# Mutating an antibody Fv against a VOC domain-containing protein

Target, a VOC domain-containing protein: MFYKSRVMLYAEDVLKISQFFIEQLGAETVETIELPQGDHSIVLRLSKEFELAIFPKAFVQRFSPEVLGPPPSIIFFTKEFEALYEKIETAGEMIENNGLLTFNFSDPEGNYFVIGKAGNL

Starting Fv (heavy chain H: and light chain L:, each numbered sequentially): VH: EVQLVQSGAEVKKPGASVKVSCKASGYIFTWLFMHWVRQAPGQGLEWIGYIKTHNGKPTYRRKFQGRVTMTADTSTSTVYMELSSLRSEDTAVYYCARGNQKYSESGFAYWGQGTLVTVSS VL: DVQVTQSPSSLSASVGDRVTITCRSSQSVSRYSPFSGLSWYLHKPGKAPQLLIYEISNRASGVPDRFSGSGSGTDFTLTISSLQPEDFATYYCQQEYDERSTFGQGTKVEIK

Modelled complex:
């Protein structure tokens, strides 16, 4: 039924957050959306079926404030688990819960995400 | 199973440096941070800082910034803490400590046996 | 920097007594925040500290159920429901915030 998911993130500094996901997680820019007053949104692809669309909080506050809220909780599953642990400077400690190995990390604006190990432990 | 074994007691003169080791076993060394805590005679516990063992990046309590250096040797599963420009008030038992992997990154579940450092003229 | 204050600094009690120790932090703690945590330790001379409670109210492995933690925001409590001979020790609370840590000054529990 569904073949792609896009999650909206709201950021104070869209470029800084986009660069973080590109450099640390290997995200690719797939679209830049022009917004009024010289603002822009950046859409990143992290996998074939998953995208992040990063919008300026100021733009959203003006035009659709009702969608601002706590950021979504996301777990990114990967086979590159150990390599990401080495690469992501904000990586926390590795935690094992019910056979699932994970670590959290934060973006430059203090939003937390989780990396999960693909396959078995 | 988890063990943190520290180097032996040290006697130093004011102005010298001391380097305390903490050898870890019973878990994957690079998965968890290592903290250092001290207790001076008649005083409470004082957190010094931690090191991310997988990349060697330390974080120090501001009070110790500039006098403390933490390093990690993944080949021997050993963390070192060096404190320079020693003063008499640095006389303390120094502990390495590790968090609890199973439930959260909070709280120090495992401790070394402690290393007495005595600074006297 | 986060400041953590314990009360009282010492107390005298008998075996079987209910003991309450409080901890106040300058920084709010959320039970579910990855940025912060509140823990309690038991420390005896010549021994390493022992973790009793983590994340405000969770008992560490092997800790008897007479130990309980509670609290929210900036105010936290360790309760020993019935003091045992092995419980005479110094107790510390610890707040972790943004991967940094601060210990309270300690509470010495002495035999009456």
């Amino acid at each position: 039924m569904f073949y792609k998911s896009r999650v909206m993130l709201y950021a104070e500094d869209v470029l800084k957050i986009s660069q973080f996901f590109i450099e640390q997680l290997g995200a690719e820019t797939v679209e830049t959306i022009e917004l009024p007053q010289g603002d822009h949104s950046i859409v990143l692809r992290l996998s074939k079926e998953f995208e992040l669309a990063i919008f300026p909080k100021a733009f959203v506050q003006r035009f659709s404030p009702e969608v601002l809220g706590p950021p979504p909780s996301i777990i990114f599953f990967t086979k590159e688990f150990e390599a990401l642990y080495e690469k992501i400077e904000t990586a926390g400690e590795m935690i094992e819960n019910n056979g699932l190995l994970t670590f959290n990390f934060s973006d430059p604006e203090g939003n937390y995400f989780v990396i999960g190990k693909a396959g078995n432990l | 199973e988890v063990q943190l074994v520290q180097s032996g007691a040290e006697v130093k003169k004011p102005g010298a440096s001391v380097k305390v080791s903490c050898k870890a076993s019973g878990y994957i060394f690079t998965w968890l941070f290592m903290h250092w805590v001290r207790q001076a005679p008649g005083q409470g516990l004082e957190w010094i800082g931690y090191i991310k063992t997988h990349n060697g990046k330390p974080t120090y309590r501001r009070k110790f910034q500039g006098r403390v250096t933490m390093t990690a040797d993944t080949s021997t599963s050993t963390v070192y803490m060096e404190l320079s420009s020693l003063r008499s008030e640095d006389t303390a038992v120094y502990y390495c400590a590790r968090g609890n992997q199973k439930y959260s990154e909070s709280g120090f579940a495992y401790w070394g046996q402690g290393t007495l450092v005595t600074v006297s003229s | 920097d986060v400041q953590v204050t314990q009360s009282p600094s010492s107390l005298s009690a008998s075996v079987g007594d209910r003991v309450t120790i409080t901890c106040r932090s300058s920084q709010s703690v959320s039970r579910y925040s990855p940025f912060s945590g509140l823990s309690w330790y038991l420390h005896k001379p010549g021994k390493a500290p022992q973790l009793l409670i983590y994340e405000i109210s969770n008992r560490a492995s092997g800790v008897p159920d007479r130990f309980s933690g509670s609290g929210s925001g900036t105010d936290f409590t360790l309760t020993i429901s019935s003091l045992q001979p092995e419980d005479f020790a110094t107790y510390y609370c610890q707040q972790e915030y943004d991967e940094r840590s601060t210990f309270g000054q300690g509470t010495k529990v002495e035999i009456k």

All structures and binding outcomes here are computed predictions that have not been tested experimentally.

## 1. H:W31L and H:K52Q

H:Trp31 packs against target Met94 and Leu101, and its backbone hydrogen-bonds to Tyr85 and Met94. H:Lys52 bonds to the target backbone at Glu89 and Ala91. Is this variant predicted to bind less well than the starting design, our initial reference?

Result: Yes, far less well. No reliable pose emerges, and the two mutations' effects cannot be separated here.

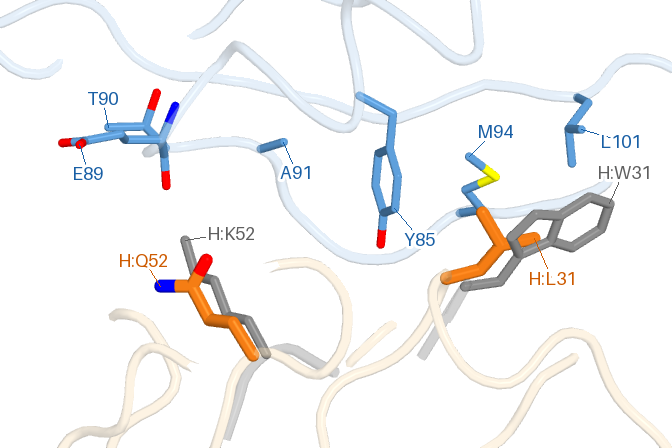
H:W31L and H:K52Q overlaid on the reference pose, with old side chains gray, new ones orange, and target residues, including Glu89 and Met94, blue. Each close-up shows one of several predicted models, with close polar atoms joined by dashes; the text counts only contacts that most of the models share.

## 2. H:F33K and H:H54R

H:Phe33 rests on target Gly92 and Glu93, while H:His54 packs against target Tyr85 and bonds to its backbone. Would these mutations make the modeled complex more or less stable?

Result: Less stable. The pose is too uncertain to show which mutation is responsible.

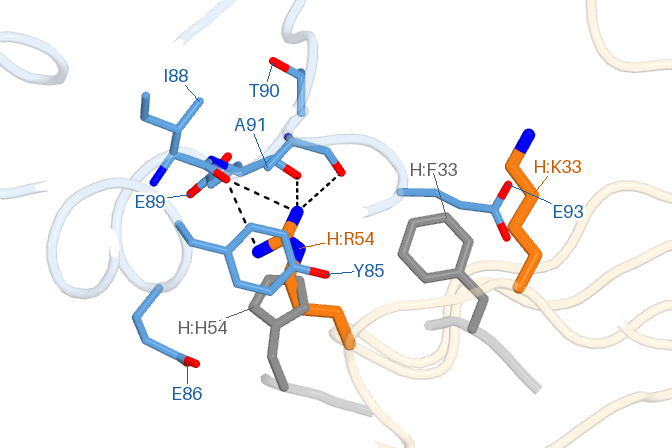
H:F33K and H:H54R with target Tyr85, Glu89 and Glu93.

## 3. H:F33G

Besides packing, H:Phe33 hydrogen-bonds through its backbone to target Glu93. Is a glycine variant expected to at least match the reference?

Result: No, it falls short. Its contacts are uncertain, but glycine leaves no side chain to cover target Gly92 and Glu93, which probably matters.

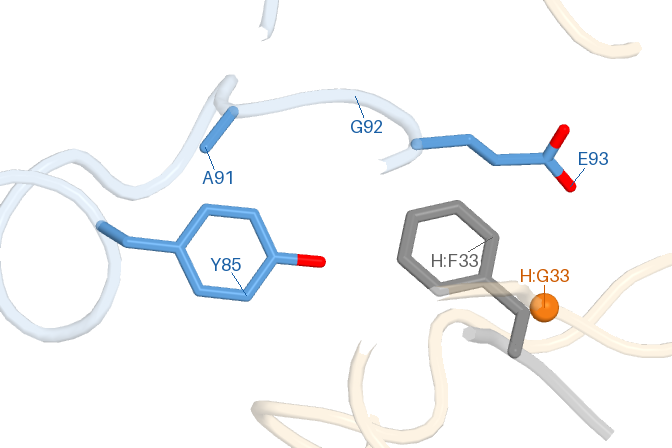
H:F33G with target Gly92 and Glu93.

## 4. H:L32F and L:F35R

H:Leu32 lies against target Glu93, and L:Phe35 against target Tyr112. Does this variant improve predicted binding?

Result: No, it is a large regression, with no dependable pose. Crowding at H:32 or lost aromatic packing at L:35 could contribute.

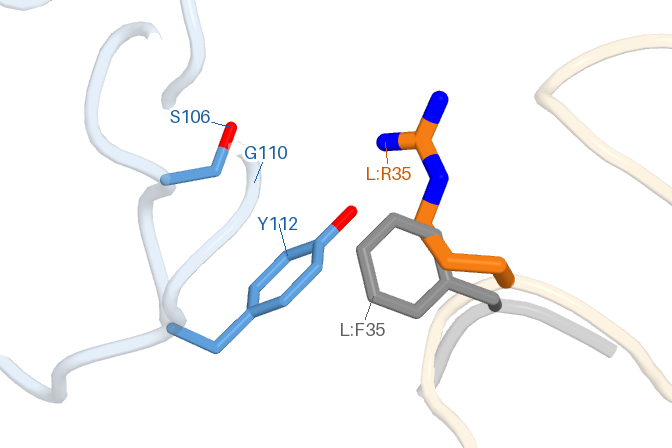
L:F35R overlaid on the reference pose, with target Ser106, Gly110 and Tyr112.

## 5. H:Q101L and H:K102Y

In CDR-H3, H:Gln101 and H:Lys102 only graze the target strand around Ile95 and Glu96. Is this variant predicted to bind less well than the reference?

Result: Yes, much less well. It cannot be placed reliably, and the faint original contacts do not explain so large a loss.

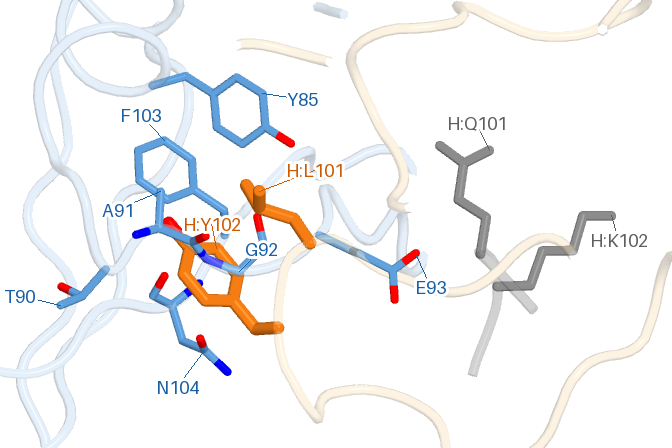
H:Q101L and H:K102Y overlaid on the reference pose, with target Glu93, Phe103 and Asn104.

## 6. H:W31T

The indole of H:Trp31, in CDR-H1, spans target Met94 and Leu101. Would threonine make the modeled complex more or less stable?

Result: Less stable. The pose is unresolved, but threonine is probably too short to cover both hydrophobic side chains.

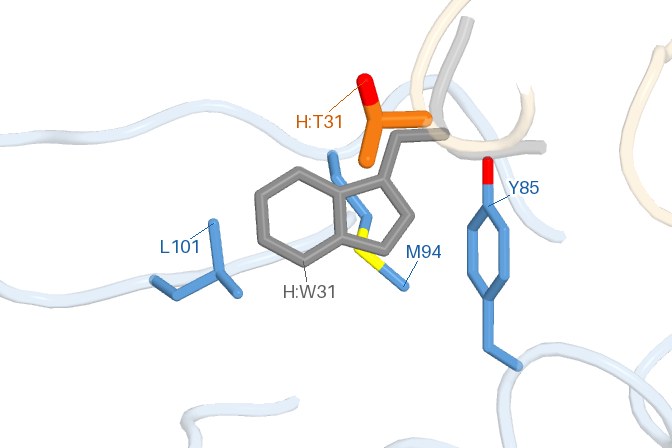
H:W31T with target Tyr85, Met94 and Leu101.

## 7. H:F33M and H:S104F

H:Phe33 covers target Gly92 and Glu93, whereas H:Ser104 just brushes target Ile95. You need predicted binding at least as good as the reference's. Does this variant clear that bar?

Result: No, it falls short and lacks a trustworthy pose. Losing the flat ring at H:33 is a plausible cause, though neither mutation is isolated.

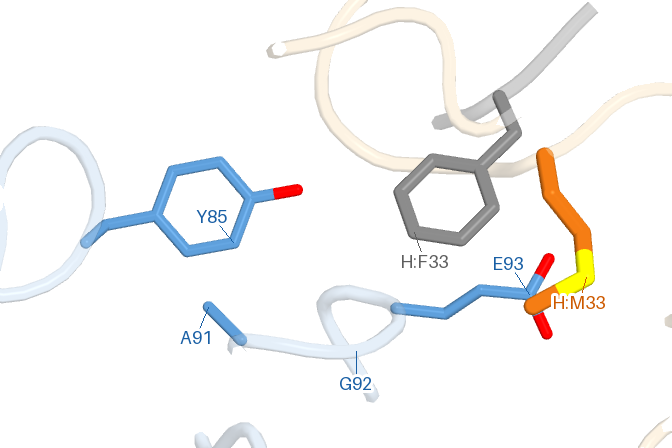
H:F33M with target Ala91, Gly92 and Glu93.

## 8. H:W31L

H:Trp31, which contacts target Tyr85, Met94 and Leu101, becomes leucine while H:Lys52 stays. Is this an improvement in predicted binding?

Result: No, a large regression, again without a clear pose. This mutation could suffice to explain variant 1, and hydrophobicity alone apparently cannot replace the broad indole.

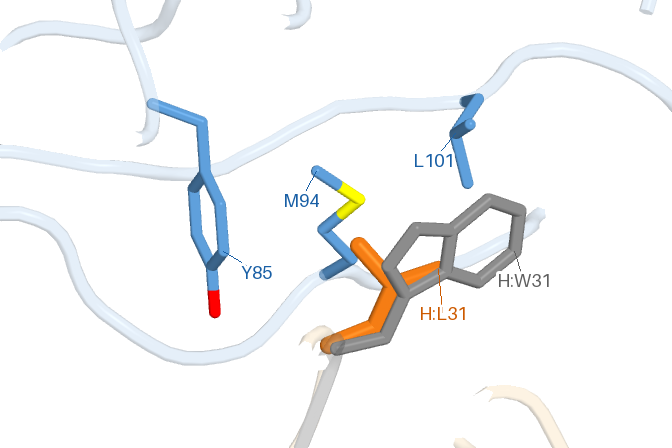
H:W31L overlaid on the reference pose, with target Tyr85, Met94 and Leu101.

## 9. H:H54R

H:His54, in CDR-H2, packs against Tyr85 in a target helix and bonds to its backbone. Is the arginine variant predicted to bind less well?

Result: No, it binds better in the model and becomes the reference. H:Arg54 keeps both interactions and adds hydrogen bonds to the target backbone at Ile88 and Glu89. Its long reach and guanidinium donors likely suit the carbonyls exposed where the helix ends. This also points to H:F33K as the liability in variant 2.

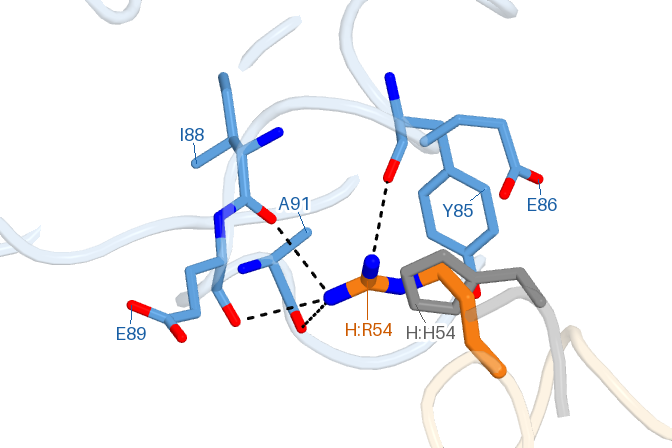
H:H54R with target Tyr85, Ile88 and Glu89.

## 10. H:F33L

H:Phe33 sits against the target loop at Gly92 and Glu93. Would leucine make the modeled complex more or less stable?

Result: Far less stable. H:Leu33 keeps the backbone bond and packing with target Glu93 but loses Gly92. A flat ring probably fits over glycine's exposed backbone better than a branched side chain does.

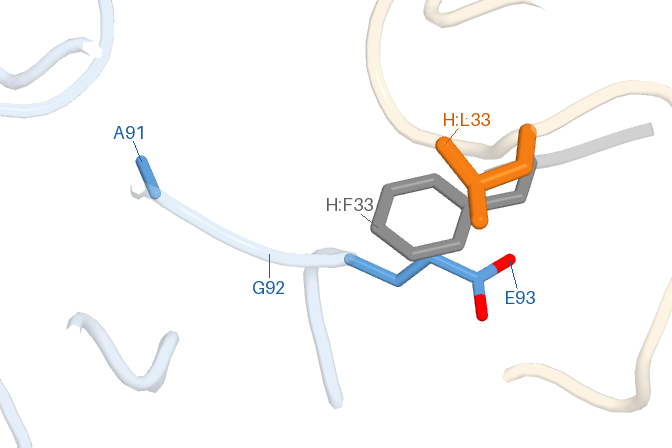
H:F33L with target Ala91, Gly92 and Glu93.

## 11. H:W31Y and H:R54L

H:Trp31 covers target Met94 and Leu101, and H:Arg54 bonds to the target backbone at Tyr85, Ile88 and Glu89. Is this variant expected to be at least as good as the reference?

Result: No, it falls short. H:Tyr31 keeps target Met94 but misses Leu101. H:Leu54 touches target Tyr85 and Glu86, but its side chain cannot hydrogen-bond. Either loss may contribute.

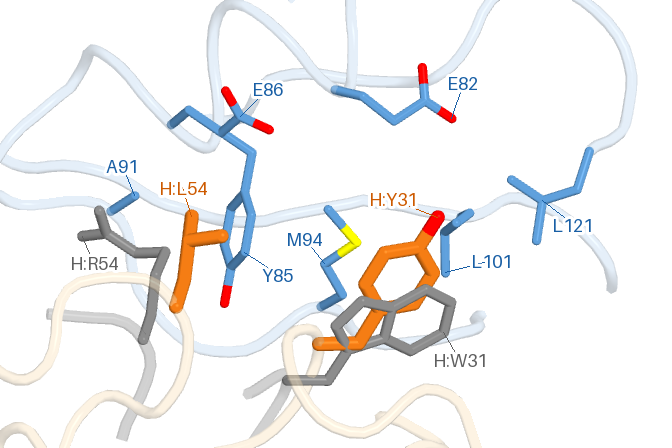
H:W31Y and H:R54L with target Tyr85, Glu86, Met94 and Leu101.

## 12. H:F33Y

This mutation adds a hydroxyl to the H:Phe33 ring, which lies over target Gly92 and Glu93. Does it improve predicted binding?

Result: No, binding is about the same, and the reference stays. H:Tyr33 makes the same contacts, suggesting that the ring is what counts.

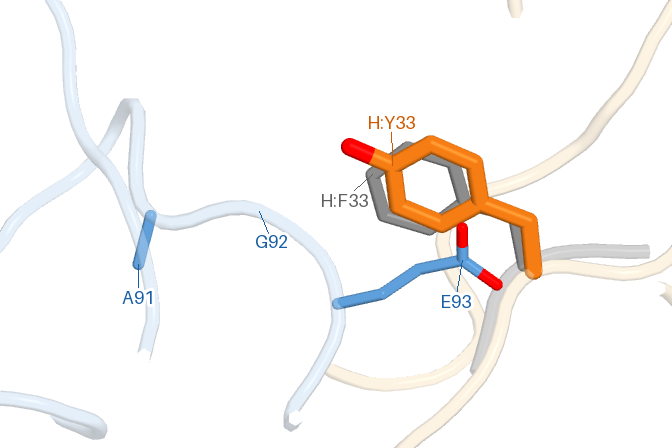
H:F33Y with target Ala91, Gly92 and Glu93.

## 13. H:S104R

H:Ser104, in CDR-H3, has no persistent target contact in the reference. Is the arginine variant predicted to bind less well?

Result: No, it is predicted to bind better and becomes the reference. H:Arg104 also lacks a consistent partner, although H:Arg54 gains a bond to the backbone of target Glu86. Attraction to this acidic stretch of the target is possible, but direct contacts at H:104 do not explain the gain.

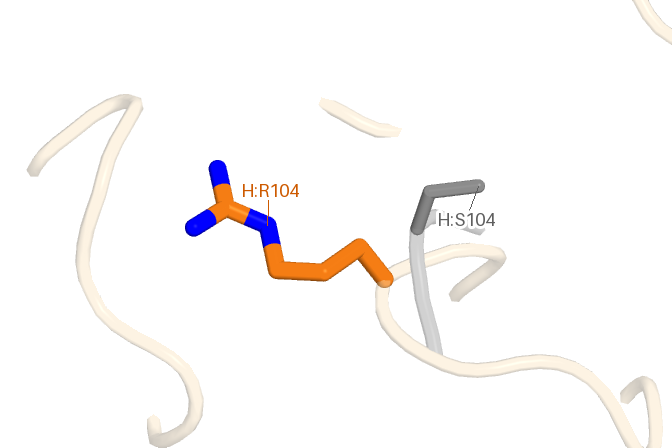
H:S104R, with no target residue near enough to draw.

## 14. H:W31T and H:R54H

H:Trp31 packs against target Met94 and Leu101, while H:Arg54 bonds to the target backbone at Tyr85, Glu86, Ile88 and Glu89. Would these mutations make the modeled complex more or less stable?

Result: Much less stable. H:Thr31 loses target Leu101, and H:His54 holds only target Tyr85. A new bond from H:Gln101 to the backbone of target Met94 evidently fails to compensate. Variants 6 and 9 suggest that both mutations cost something.

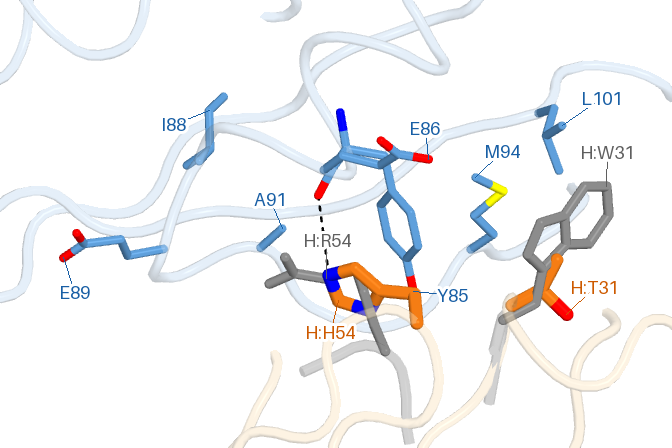
H:W31T and H:R54H with target Tyr85, Glu89, Met94 and Leu101.

## 15. H:W31R

H:Trp31 combines backbone bonds to target Tyr85 and Met94 with packing against Met94 and Leu101. Is arginine expected to serve at least as well?

Result: No, it falls short. H:Arg31 preserves the bonds and the Met94 packing, so losing target Leu101 is the likely cost.

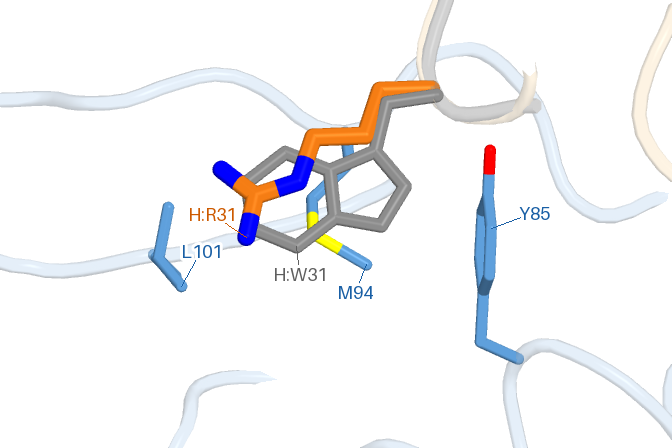
H:W31R with target Tyr85, Met94 and Leu101.

## 16. H:F33Y

With H:Arg104 now present, H:Phe33 still rests on target Gly92 and Glu93. Does tyrosine improve predicted binding in this setting?

Result: No, it is about even, and phenylalanine stays. The ring's contacts persist, while H:Arg54 loses its bond to target Glu86 at no evident cost.

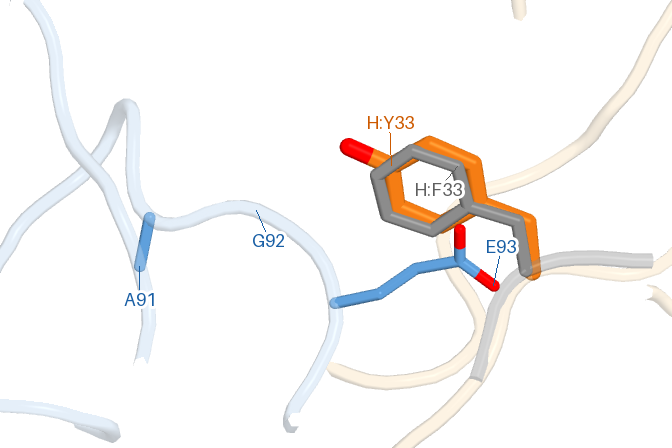
H:F33Y with target Ala91, Gly92 and Glu93.

## 17. H:W31R and H:E105N

H:Trp31 covers target Met94 and Leu101, and H:Glu105 has no stable target contact in the reference. Is this variant predicted to bind less well?

Result: No, predicted binding is better, and both mutations are kept. H:Arg31 again misses target Leu101, and H:Asn105 finds no lasting partner. H:Arg104 gains packing against target Asn104, H:Tyr103 loses a backbone bond with target Glu96, and L:Glu99 comes near the like-charged target Glu93.

Since H:W31R alone does worse against the same reference, H:E105N appears to supply the gain, at least in this pairing. H:Glu105 lies close to target Glu93 in the starting design, so removing its charge may ease repulsion and let CDR-H3 resettle.

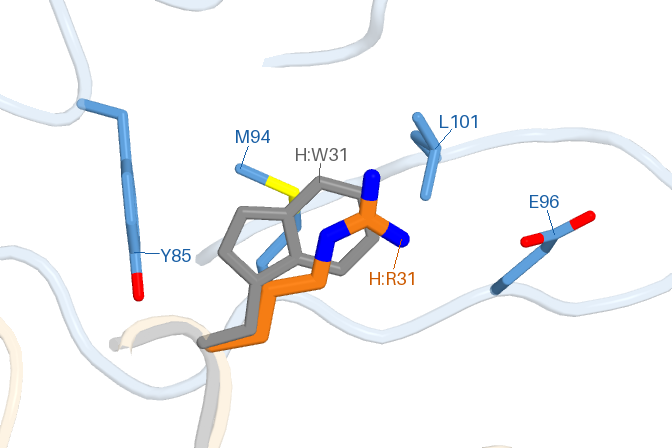
H:W31R with target Tyr85, Met94, Glu96 and Leu101.

## The final design and what the target favors

Variant 17 is the best overall, carrying H:W31R, H:H54R, H:S104R and H:E105N. It is predicted to bind far better than the start, with moderate confidence in the modeled interface.

Final sequence: VH: EVQLVQSGAEVKKPGASVKVSCKASGYIFTRLFMHWVRQAPGQGLEWIGYIKTRNGKPTYRRKFQGRVTMTADTSTSTVYMELSSLRSEDTAVYYCARGNQKYRNSGFAYWGQGTLVTVSS VL: DVQVTQSPSSLSASVGDRVTITCRSSQSVSRYSPFSGLSWYLHKPGKAPQLLIYEISNRASGVPDRFSGSGSGTDFTLTISSLQPEDFATYYCQQEYDERSTFGQGTKVEIK

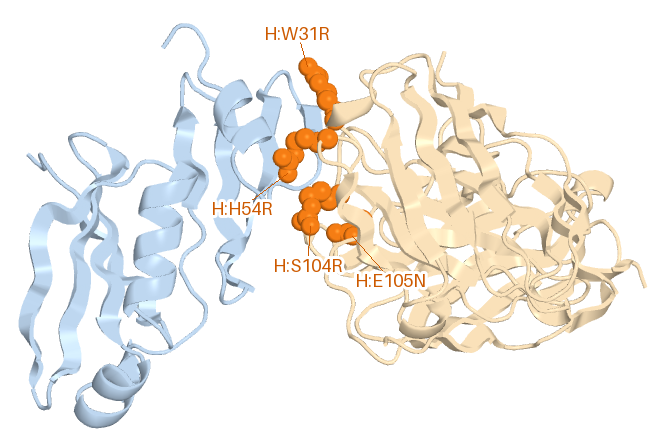
The final complex, with the target pale blue, the binder pale orange and side chains that differ from the start as orange spheres.

The predictions favor a binder whose CDR-H1 and CDR-H2 grip the target from Tyr85 to Met94, much of it by the backbone. H:33 needs an aromatic ring, phenylalanine or tyrosine, over target Gly92 and Glu93. H:54 does best with arginine donating hydrogen bonds at the helix end. At H:31, tryptophan beats every single replacement tried, probably by reaching target Leu101, although arginine is tolerated alongside H:E105N.

In CDR-H3, the predictions favor arginine at H:104 and apparently neutral asparagine over glutamate at H:105, consistent with an acidic target surface. They disfavor leucine or threonine at H:31 and nonaromatic residues at H:33. H:Leu32, H:Lys52, H:Gln101, H:Lys102 and L:Phe35 are changed only in pairs that fare far worse, so keeping them is prudent, though their individual importance is unresolved.